Q: The target is a DUF5675 family protein from Acidiphilium: MTISFYGRHLGYADYFCMTWITQPLRITLPDERTNIVTIAIQRFRYNDDSIISAIMVKSNKTSNFFKGFALENAHAGIFHDKSPTPPGVYPGRIRADGKLGWRIELLNVPGHAHIEIHHGNFPQNSEGCFLPGLTESSNFVGHSDAAMRAIKSVIEADRSGSIAVQIVGGTSAP

The starting design is a 66-residue minibinder: MKTAKELFKETLDKIEEKYENGEISEETKEKLIKMVYRYYDMGDSEDEKIFSFEVFLEKLENYKIN

Predicted complex (target, then binder):
Amino acid sequence: MTISFYGRHLGYADYFCMTWITQPLRITLPDERTNIVTIAIQRFRYNDDSIISAIMVKSNKTSNFFKGFALENAHAGIFHDKSPTPPGVYPGRIRADGKLGWRIELLNVPGHAHIEIHHGNFPQNSEGCFLPGLTESSNFVGHSDAAMRAIKSVIEADRSGSIAVQIVGGTSAP
Amino acid sequence: MKTAKELFKETLDKIEEKYENGEISEETKEKLIKMVYRYYDMGDSEDEKIFSFEVFLEKLENYKIN
């Protein structure tokens, strides 16, 4: 692992991400022989316009992983975008078509089509999607393209073809 | 292809136009302007800024705004 291990600890949010991600993922697999990449998204800050999460992408075949942050819009907002994805576990599928390029689509999201993990920095870059980054601040994630490249590297090195996305935390502040 | 600086100015102009046309309130205009300044100030690269402004302009044109 080269990119995420040589990344910087970026203060409190990075520490918070590490402590939350070490908790067991609640992904139910039917068979221990299932090769899967797990993507854990743990919501930890509810801003006026965004929800910031810790995100971890982990291969079950390699020692490779990515740790960072993800941003989603907090509510339909000023442009009436989609509401946040309900917590749960969703299958993931790779997409590479269109202007957004390589990205991960979440399948079977109740009430929402085309919920994805793709590049972007601000809540208004999303219509209910998750925007990964290497850094975060209020309503912002930084270096989203680099985060997507690191995530892609983990998934492509794994080659299992199966992705599970777990979202922990409610759609609004407790 | 437009630069991030050109899109920044274009986006501010579009917001002002919507305000002058009565399409948005002064409060909404102020919120949108804050977002546009943040896109320009905080974006990590020219390409990220361009993406952010292009998405924002599309939403300004195609969405009803509170």
């Amino acid at each position: 692992m080269t990119i995420s291990f040589y990344g910087r600890h970026l203060g409190y949010a990075d520490y918070f991400c590490m402590t939350w991600i070490t908790q067991p993922l609640r992904i139910t697999l039917p068979d221990e022989r299932t090769n899967i990449v797990t993507i854990a998204i743990q919501r930890f800050r509810y801003n006026d316009d965004s929800i910031i999460s810790a995100i971890m992408v982990k291969s079950n075949k390699t020692s490779n992983f990515f740790k960072g942050f993800a941003l989603e819009n907090a509510h339909a907002g000023i442009f009436h975008d989609k509401s946040p994805t309900p917590p749960g576990v969703y299958p993931g599928r790779i997409r590479a078509d269109g202007k957004l390029g390589w990205r991960i689509e979440l399948l079977n999201v109740p009430g929402h089509a085309h919920i994805e993990i793709h590049h972007g920095n601000f809540p208004q870059n999303s219509e209910g999607c998750f925007l990964p980054g290497l850094t975060e601040s209020s309503n912002f994630v930084g270096h989203s393209d680099a985060a997507m490249r690191a995530i892609k590297s983990v998934i492509e090195a794994d080659r299992s073809g199966s992705i599970a996305v777990q979202i922990v935390g409610g759609t609004s502040a407790p | 292809m437009k630069t991030a600086k050109e899109l920044f100015k274009e986006t501010l102009d579009k917001i002002e136009e919507k305000y002058e046309n009565g399409e948005i309130s002064e409060e909404t205009k102020e919120k949108l302007i804050k977002m546009v300044y943040r896109y320009y100030d905080m974006g990590d690269s020219e390409d990220e800024k361009i993406f952010s402004f292009e998405v924002f302009l599309e939403k300004l044109e195609n969405y009803k705004i509170n």

What is the site like?

A: It is mostly loops, with the target's hydrophobic I78, F79, L100 and F122 among polar residues such as H119, N121, Q124 and N125 and the acidic D81, E127 and D145. All structures and binding outcomes here are predictions from modelled interfaces, not measurements. The starting design is the initial parent, the best design so far, and it has no reliable placement on the target.

Q: What does R38->F/K59->W/Y63->F do to the binder?

A: It is predicted to weaken binding. Aromatic rings replace positive charges on helices 2 and 3, and a loop tyrosine loses its hydroxyl. Neither design docks reliably, so contacts cannot explain the result.

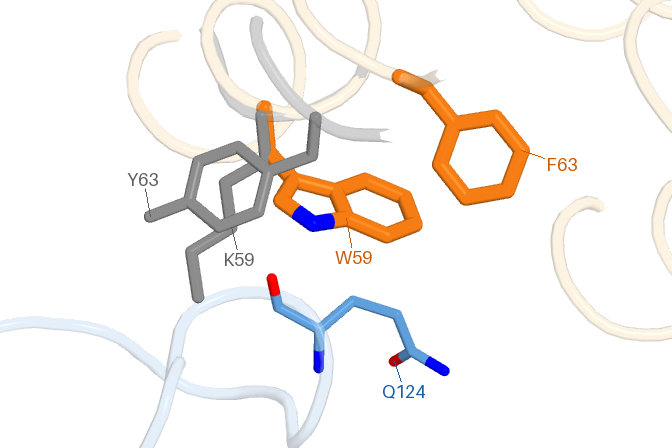
K59->W/Y63->F near target Q124, superimposed, with old side chains gray, new ones orange and target residues blue. Each close-up shows one of several predicted models, with close polar atoms joined by dashes; the description keeps to bonds found in a majority of the models.

Q: And F56->I/K59->S/K64->S?

A: This variant is predicted to bind more weakly. Helix 3 gives up a ring and a lysine, the following loop loses another lysine, and the placement stays uncertain.

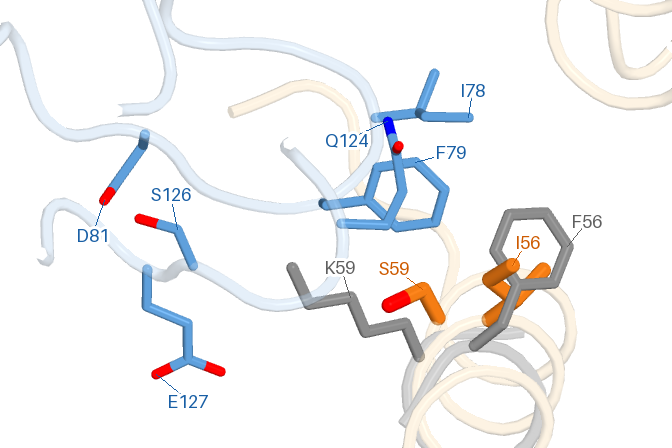
K59->S/F56->I with target F79, D81 and Q124.

Q: How about M42->R/E48->M?

A: The pair is predicted to be harmful. Helix 2 gains a positive charge and helix 3 loses a negative one, without a dependable pose emerging.

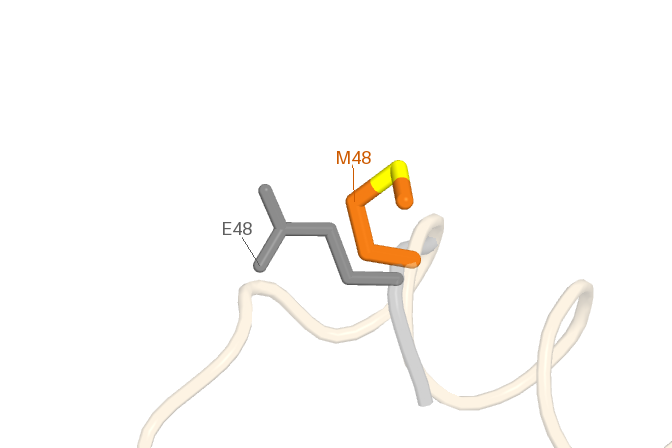
E48->M, superimposed, with no target residue near enough to draw.

Q: What follows from R38->S/D44->T/E48->H?

A: Binding is predicted to weaken. Charged residues in helix 2, helix 3 and their connecting loop become polar ones, but there is no trustworthy interface to interpret.

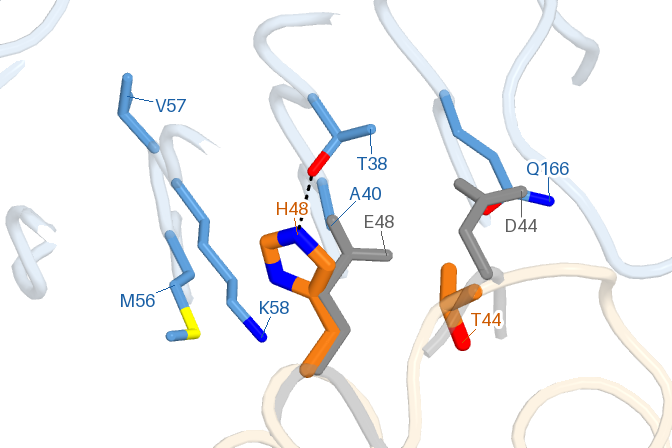
E48->H/D44->T, superimposed, with target M56, V57 and K58.

Q: What about F56->R/L60->Y?

A: These substitutions are predicted to weaken binding. Both make helix 3 more polar, and the binder still finds no definite position.

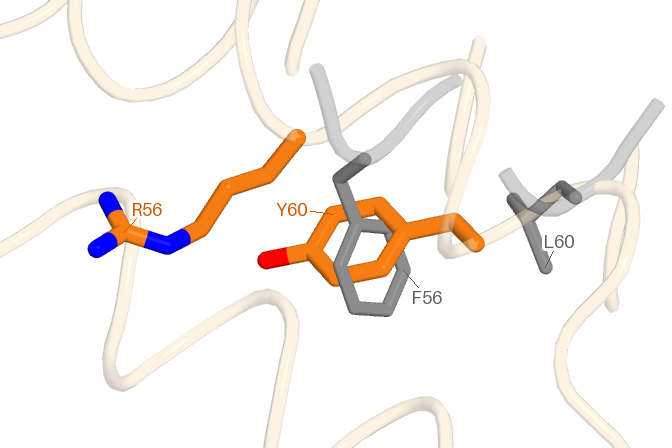
F56->R/L60->Y, superimposed, with no target residue in range.

Q: And K59->G/L60->I/Y63->F?

A: The variant is predicted to bind more weakly. Glycine and isoleucine generally suit a helix less well than lysine and leucine, though without a reliable pose the cause is unclear.

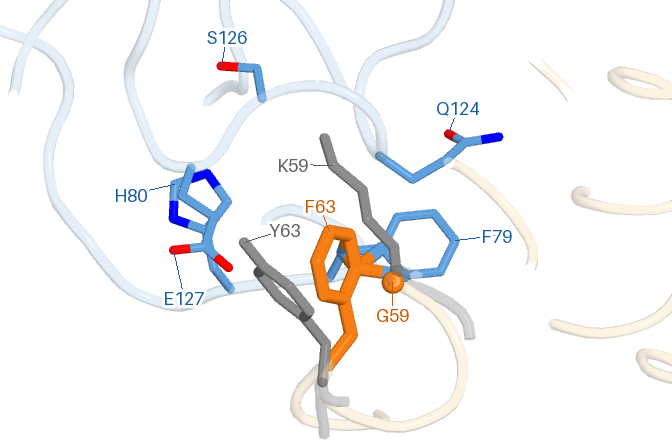
Y63->F/K59->G, superimposed, with target F79, S126 and E127.

Q: How does M35->F/L60->N/K64->V fare?

A: It is predicted to be harmful. Helix 2 gains a ring, helix 3 loses a hydrophobic side chain and the loop beyond loses a charge. Docking remains unresolved, so the starting design stays the parent.

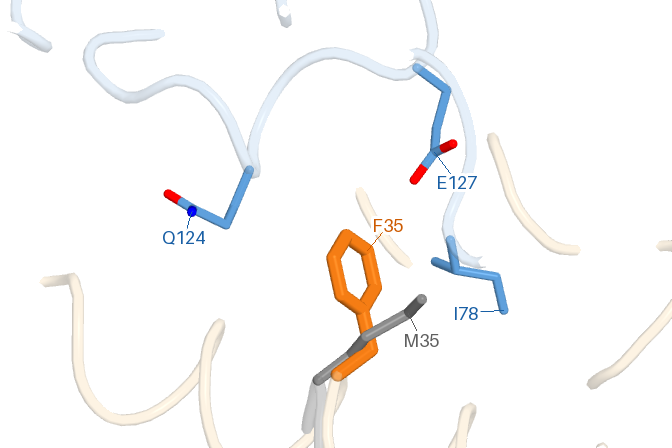
M35->F, superimposed, with target I78, Q124 and E127.

Q: What does K34->N/G43->A/D47->R do?

A: It is predicted to bind far more tightly and becomes the parent. A well-defined pose now appears. Binder R47, on helix 3, forms a salt bridge with target D145, and both packs against and hydrogen-bonds to target H119. The old aspartate would presumably be repelled by D145. In the preceding loop, A43 rests on target F122, using a methyl group that glycine lacks. N34, on helix 2, makes no lasting contact. Charge pairing and packing are both plausible causes, but the substitutions arrive together, so none earns the credit alone.

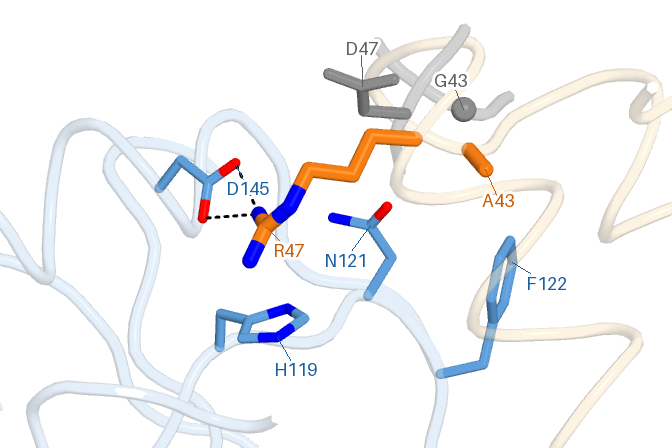
D47->R/G43->A with target H119, F122 and D145.

Q: What about E26->K/A43->S?

A: Binding is predicted to be much weaker, and the defined pose is lost. Binder E26, on helix 2, has no steady partner in the parent, whereas A43 touches target F122. A polar hydroxyl may fit poorly against that ring, although the charge reversal at 26 is not separated from it here.

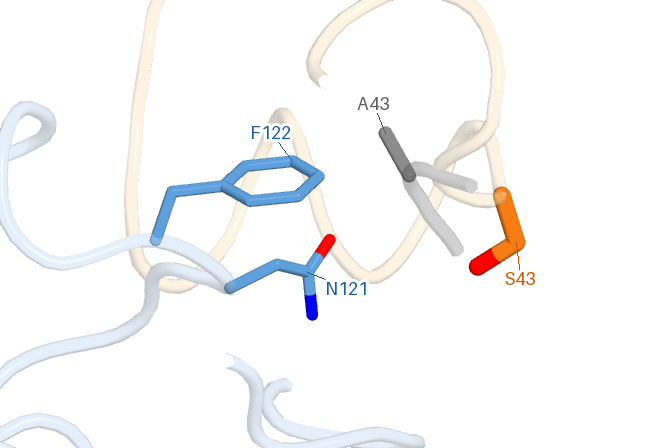
A43->S, superimposed, with target N121 and F122.

Q: And R38->K/Y63->E?

A: This pair is predicted to be very harmful, leaving no reliable pose. In the parent, binder R38 hydrogen-bonds to the backbone of target S138 and N139, an arrangement lysine may not reproduce. Binder Y63 packs against target F79 and E127 and hydrogen-bonds to E127. Glutamate removes the ring and would bring acid toward acid. Either substitution could be responsible.

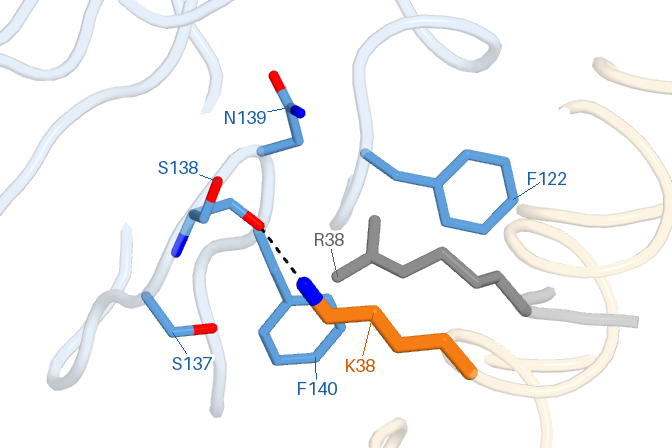
R38->K with target S138, N139 and F140.

Q: What happens with T11->S/E26->K?

A: It is predicted to strengthen binding, and this variant becomes the parent. Neither position 11 on helix 1 nor position 26 on helix 2 touches the target steadily, before or after, so contacts do not explain the gain. Since K26 is tolerated here, A43->S looks the likelier cause of the earlier loss.

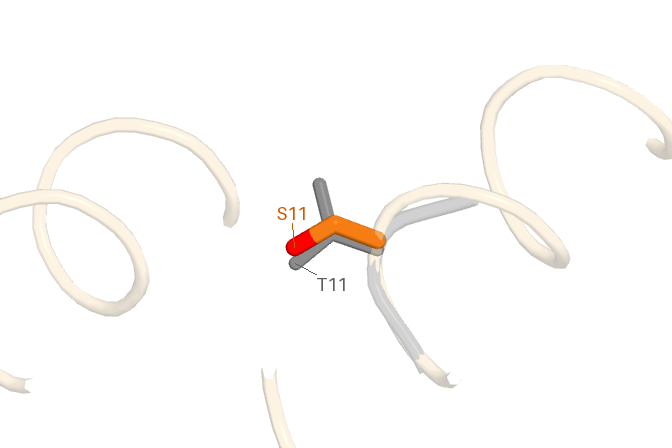
T11->S, with no target residue near enough to draw.

Q: How about M35->R/Y39->R/F51->L?

A: The variant is predicted to bind far more weakly and no longer docks reliably. In the parent, binder M35 lies against target Q124, while Y39 packs on F122 and hydrogen-bonds to Q124. Binder F51, on helix 3, nestles against target L100, H119 and N125. Charged arginines and a smaller leucine probably fill these places poorly, though their separate effects are unknown.

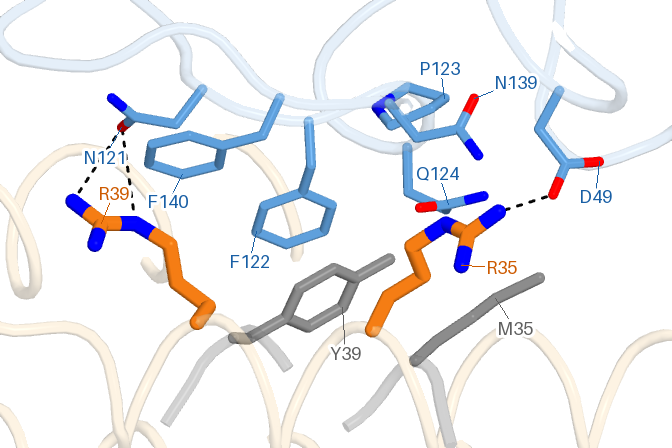
M35->R/Y39->R with target F122, P123 and Q124.

Q: And Y39->F/Y40->F/A43->S?

A: These are predicted to weaken binding greatly, and the pose becomes uncertain. Phenylalanine at binder position 39 keeps a ring but cannot hydrogen-bond to target Q124. Y40 has no steady contact to lose. Serine again replaces the alanine beside target F122, which adds to the suspicion against it and makes the lost tyrosine hydroxyls hard to judge.

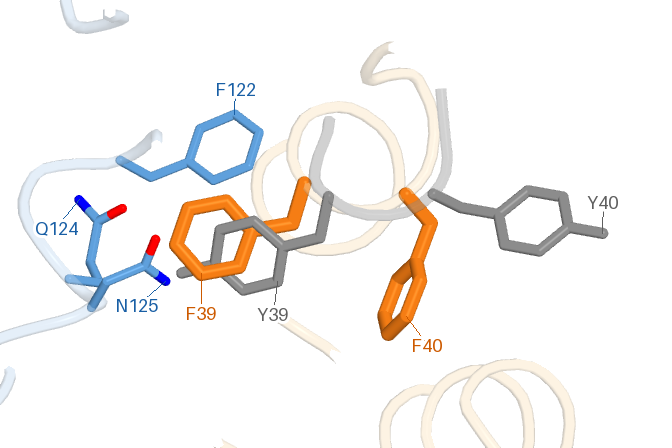
Y39->F/Y40->F, superimposed, with target F122, Q124 and N125.

Q: What does M35->D/F56->Y do?

A: It is predicted to be very harmful, and the binder shifts on the target. Position 35 leaves target Q124, and its new aspartate sits near target D49, a likely repulsion. The ring at 56 moves from target F79 to F122 and Q124, while binder M42 and A43 lose their hold on F122 and the D44 backbone loses its bond to target N121. Binder K31 gains a salt bridge with D49 and D44 a hydrogen bond to target H143, but binder R47 ends up near the like-charged target R149. The new arrangement seems a poor exchange for the original packing.

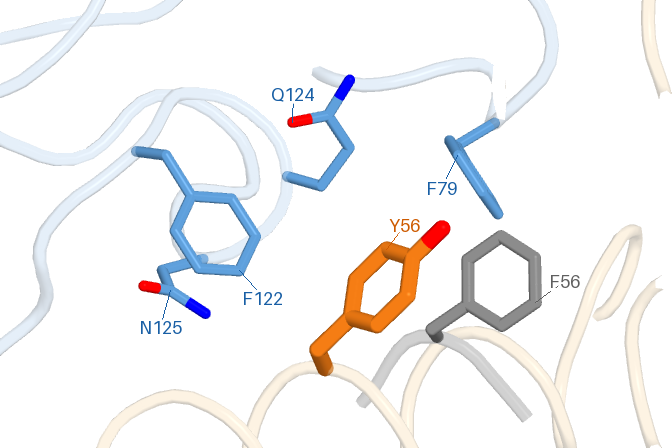
F56->Y with target F79, F122 and Q124.

Q: What about E48->D/F51->Y/K59->Q?

A: Binding is predicted to weaken sharply. All these positions lie on helix 3. The shorter D48 loses glutamate's packing and hydrogen bond with target H119, yet stays near the negative D145. Y51 keeps target L100 and N125 and adds a bond to the N125 backbone, but also loses H119. Q59 retains target F79 and the Q124 backbone, while giving up the D81 salt bridge and the S126 backbone bond.

Elsewhere, binder M35 and L60 gain packing on F79, but Y39 loses its bond to Q124 and the K64 backbone its bond to target H80. Even conservative substitutions can apparently undo contacts that depend on exact length and charge.

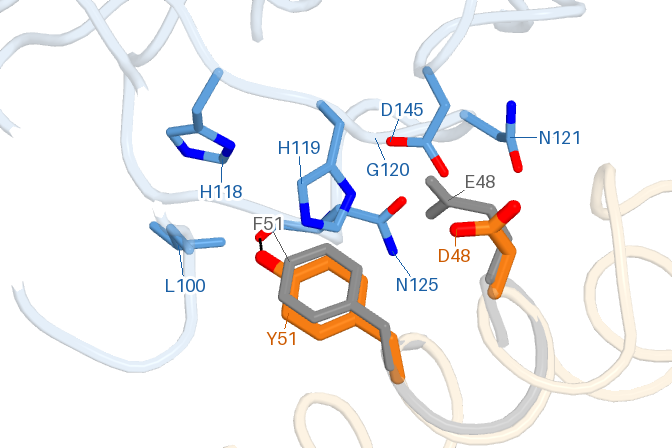
F51->Y/E48->D with target L100, H119, N125 and D145.

Q: And R38->L/E54->D/K64->L?

A: This variant is predicted to bind more weakly. Leucine at binder position 38 cannot make arginine's hydrogen bond to the target S138 backbone, and only grazes F122. At 64, the backbone bond to target H80 gives way to faint contact with I78, F79 and H80. Position 54, on helix 3, has no steady partner either way. Trading hydrogen bonds for marginal packing may account for the loss.

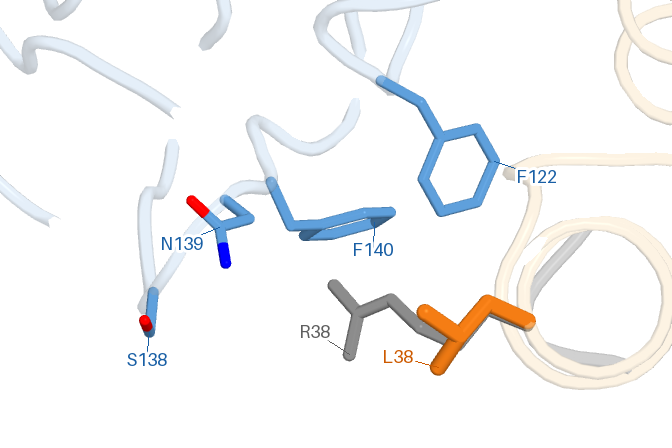
R38->L with target F122, S138 and N139.

Q: Which design comes out best?

A: The one carrying T11->S/E26->K/K34->N/G43->A/D47->R, which has a confidently modelled interface and is predicted to bind far more tightly than the start: MKTAKELFKESLDKIEEKYENGEISKETKEKLINMVYRYYDMADSEREKIFSFEVFLEKLENYKIN

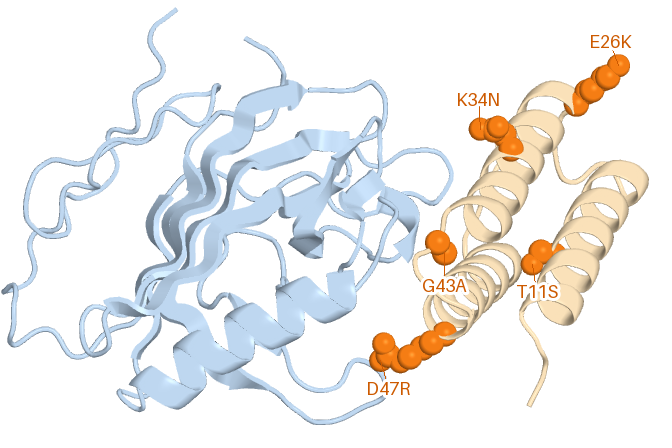
The final complex, with the target pale blue, the binder pale orange and side chains differing from the start as orange spheres.

Q: What does this target want from a binder?

A: The predictions favor hydrophobic cover for the target's phenylalanines. Binder Y39, M42 and the small, nonpolar A43 meet F122, while L32, F56, Y63 and I65 gather around F79. Binder F51 supplies a ring against target L100, H119 and N125, and M35 an uncharged side chain against Q124.

Around this packing, they favor long positive side chains facing target acids, with R47 at D145 and K59 at D81. Hydrogen bonds complete the fit, from binder R38 to the S138 backbone, Y39 to Q124, D44 to N121, E48 to H119, S52 to N125 and Y63 to E127.

They disfavor serine at binder position 43, charge at 35, an acid at 63, and replacing R38 or K59, even with similar residues. Every variant combines substitutions, so these preferences for individual positions remain inferences.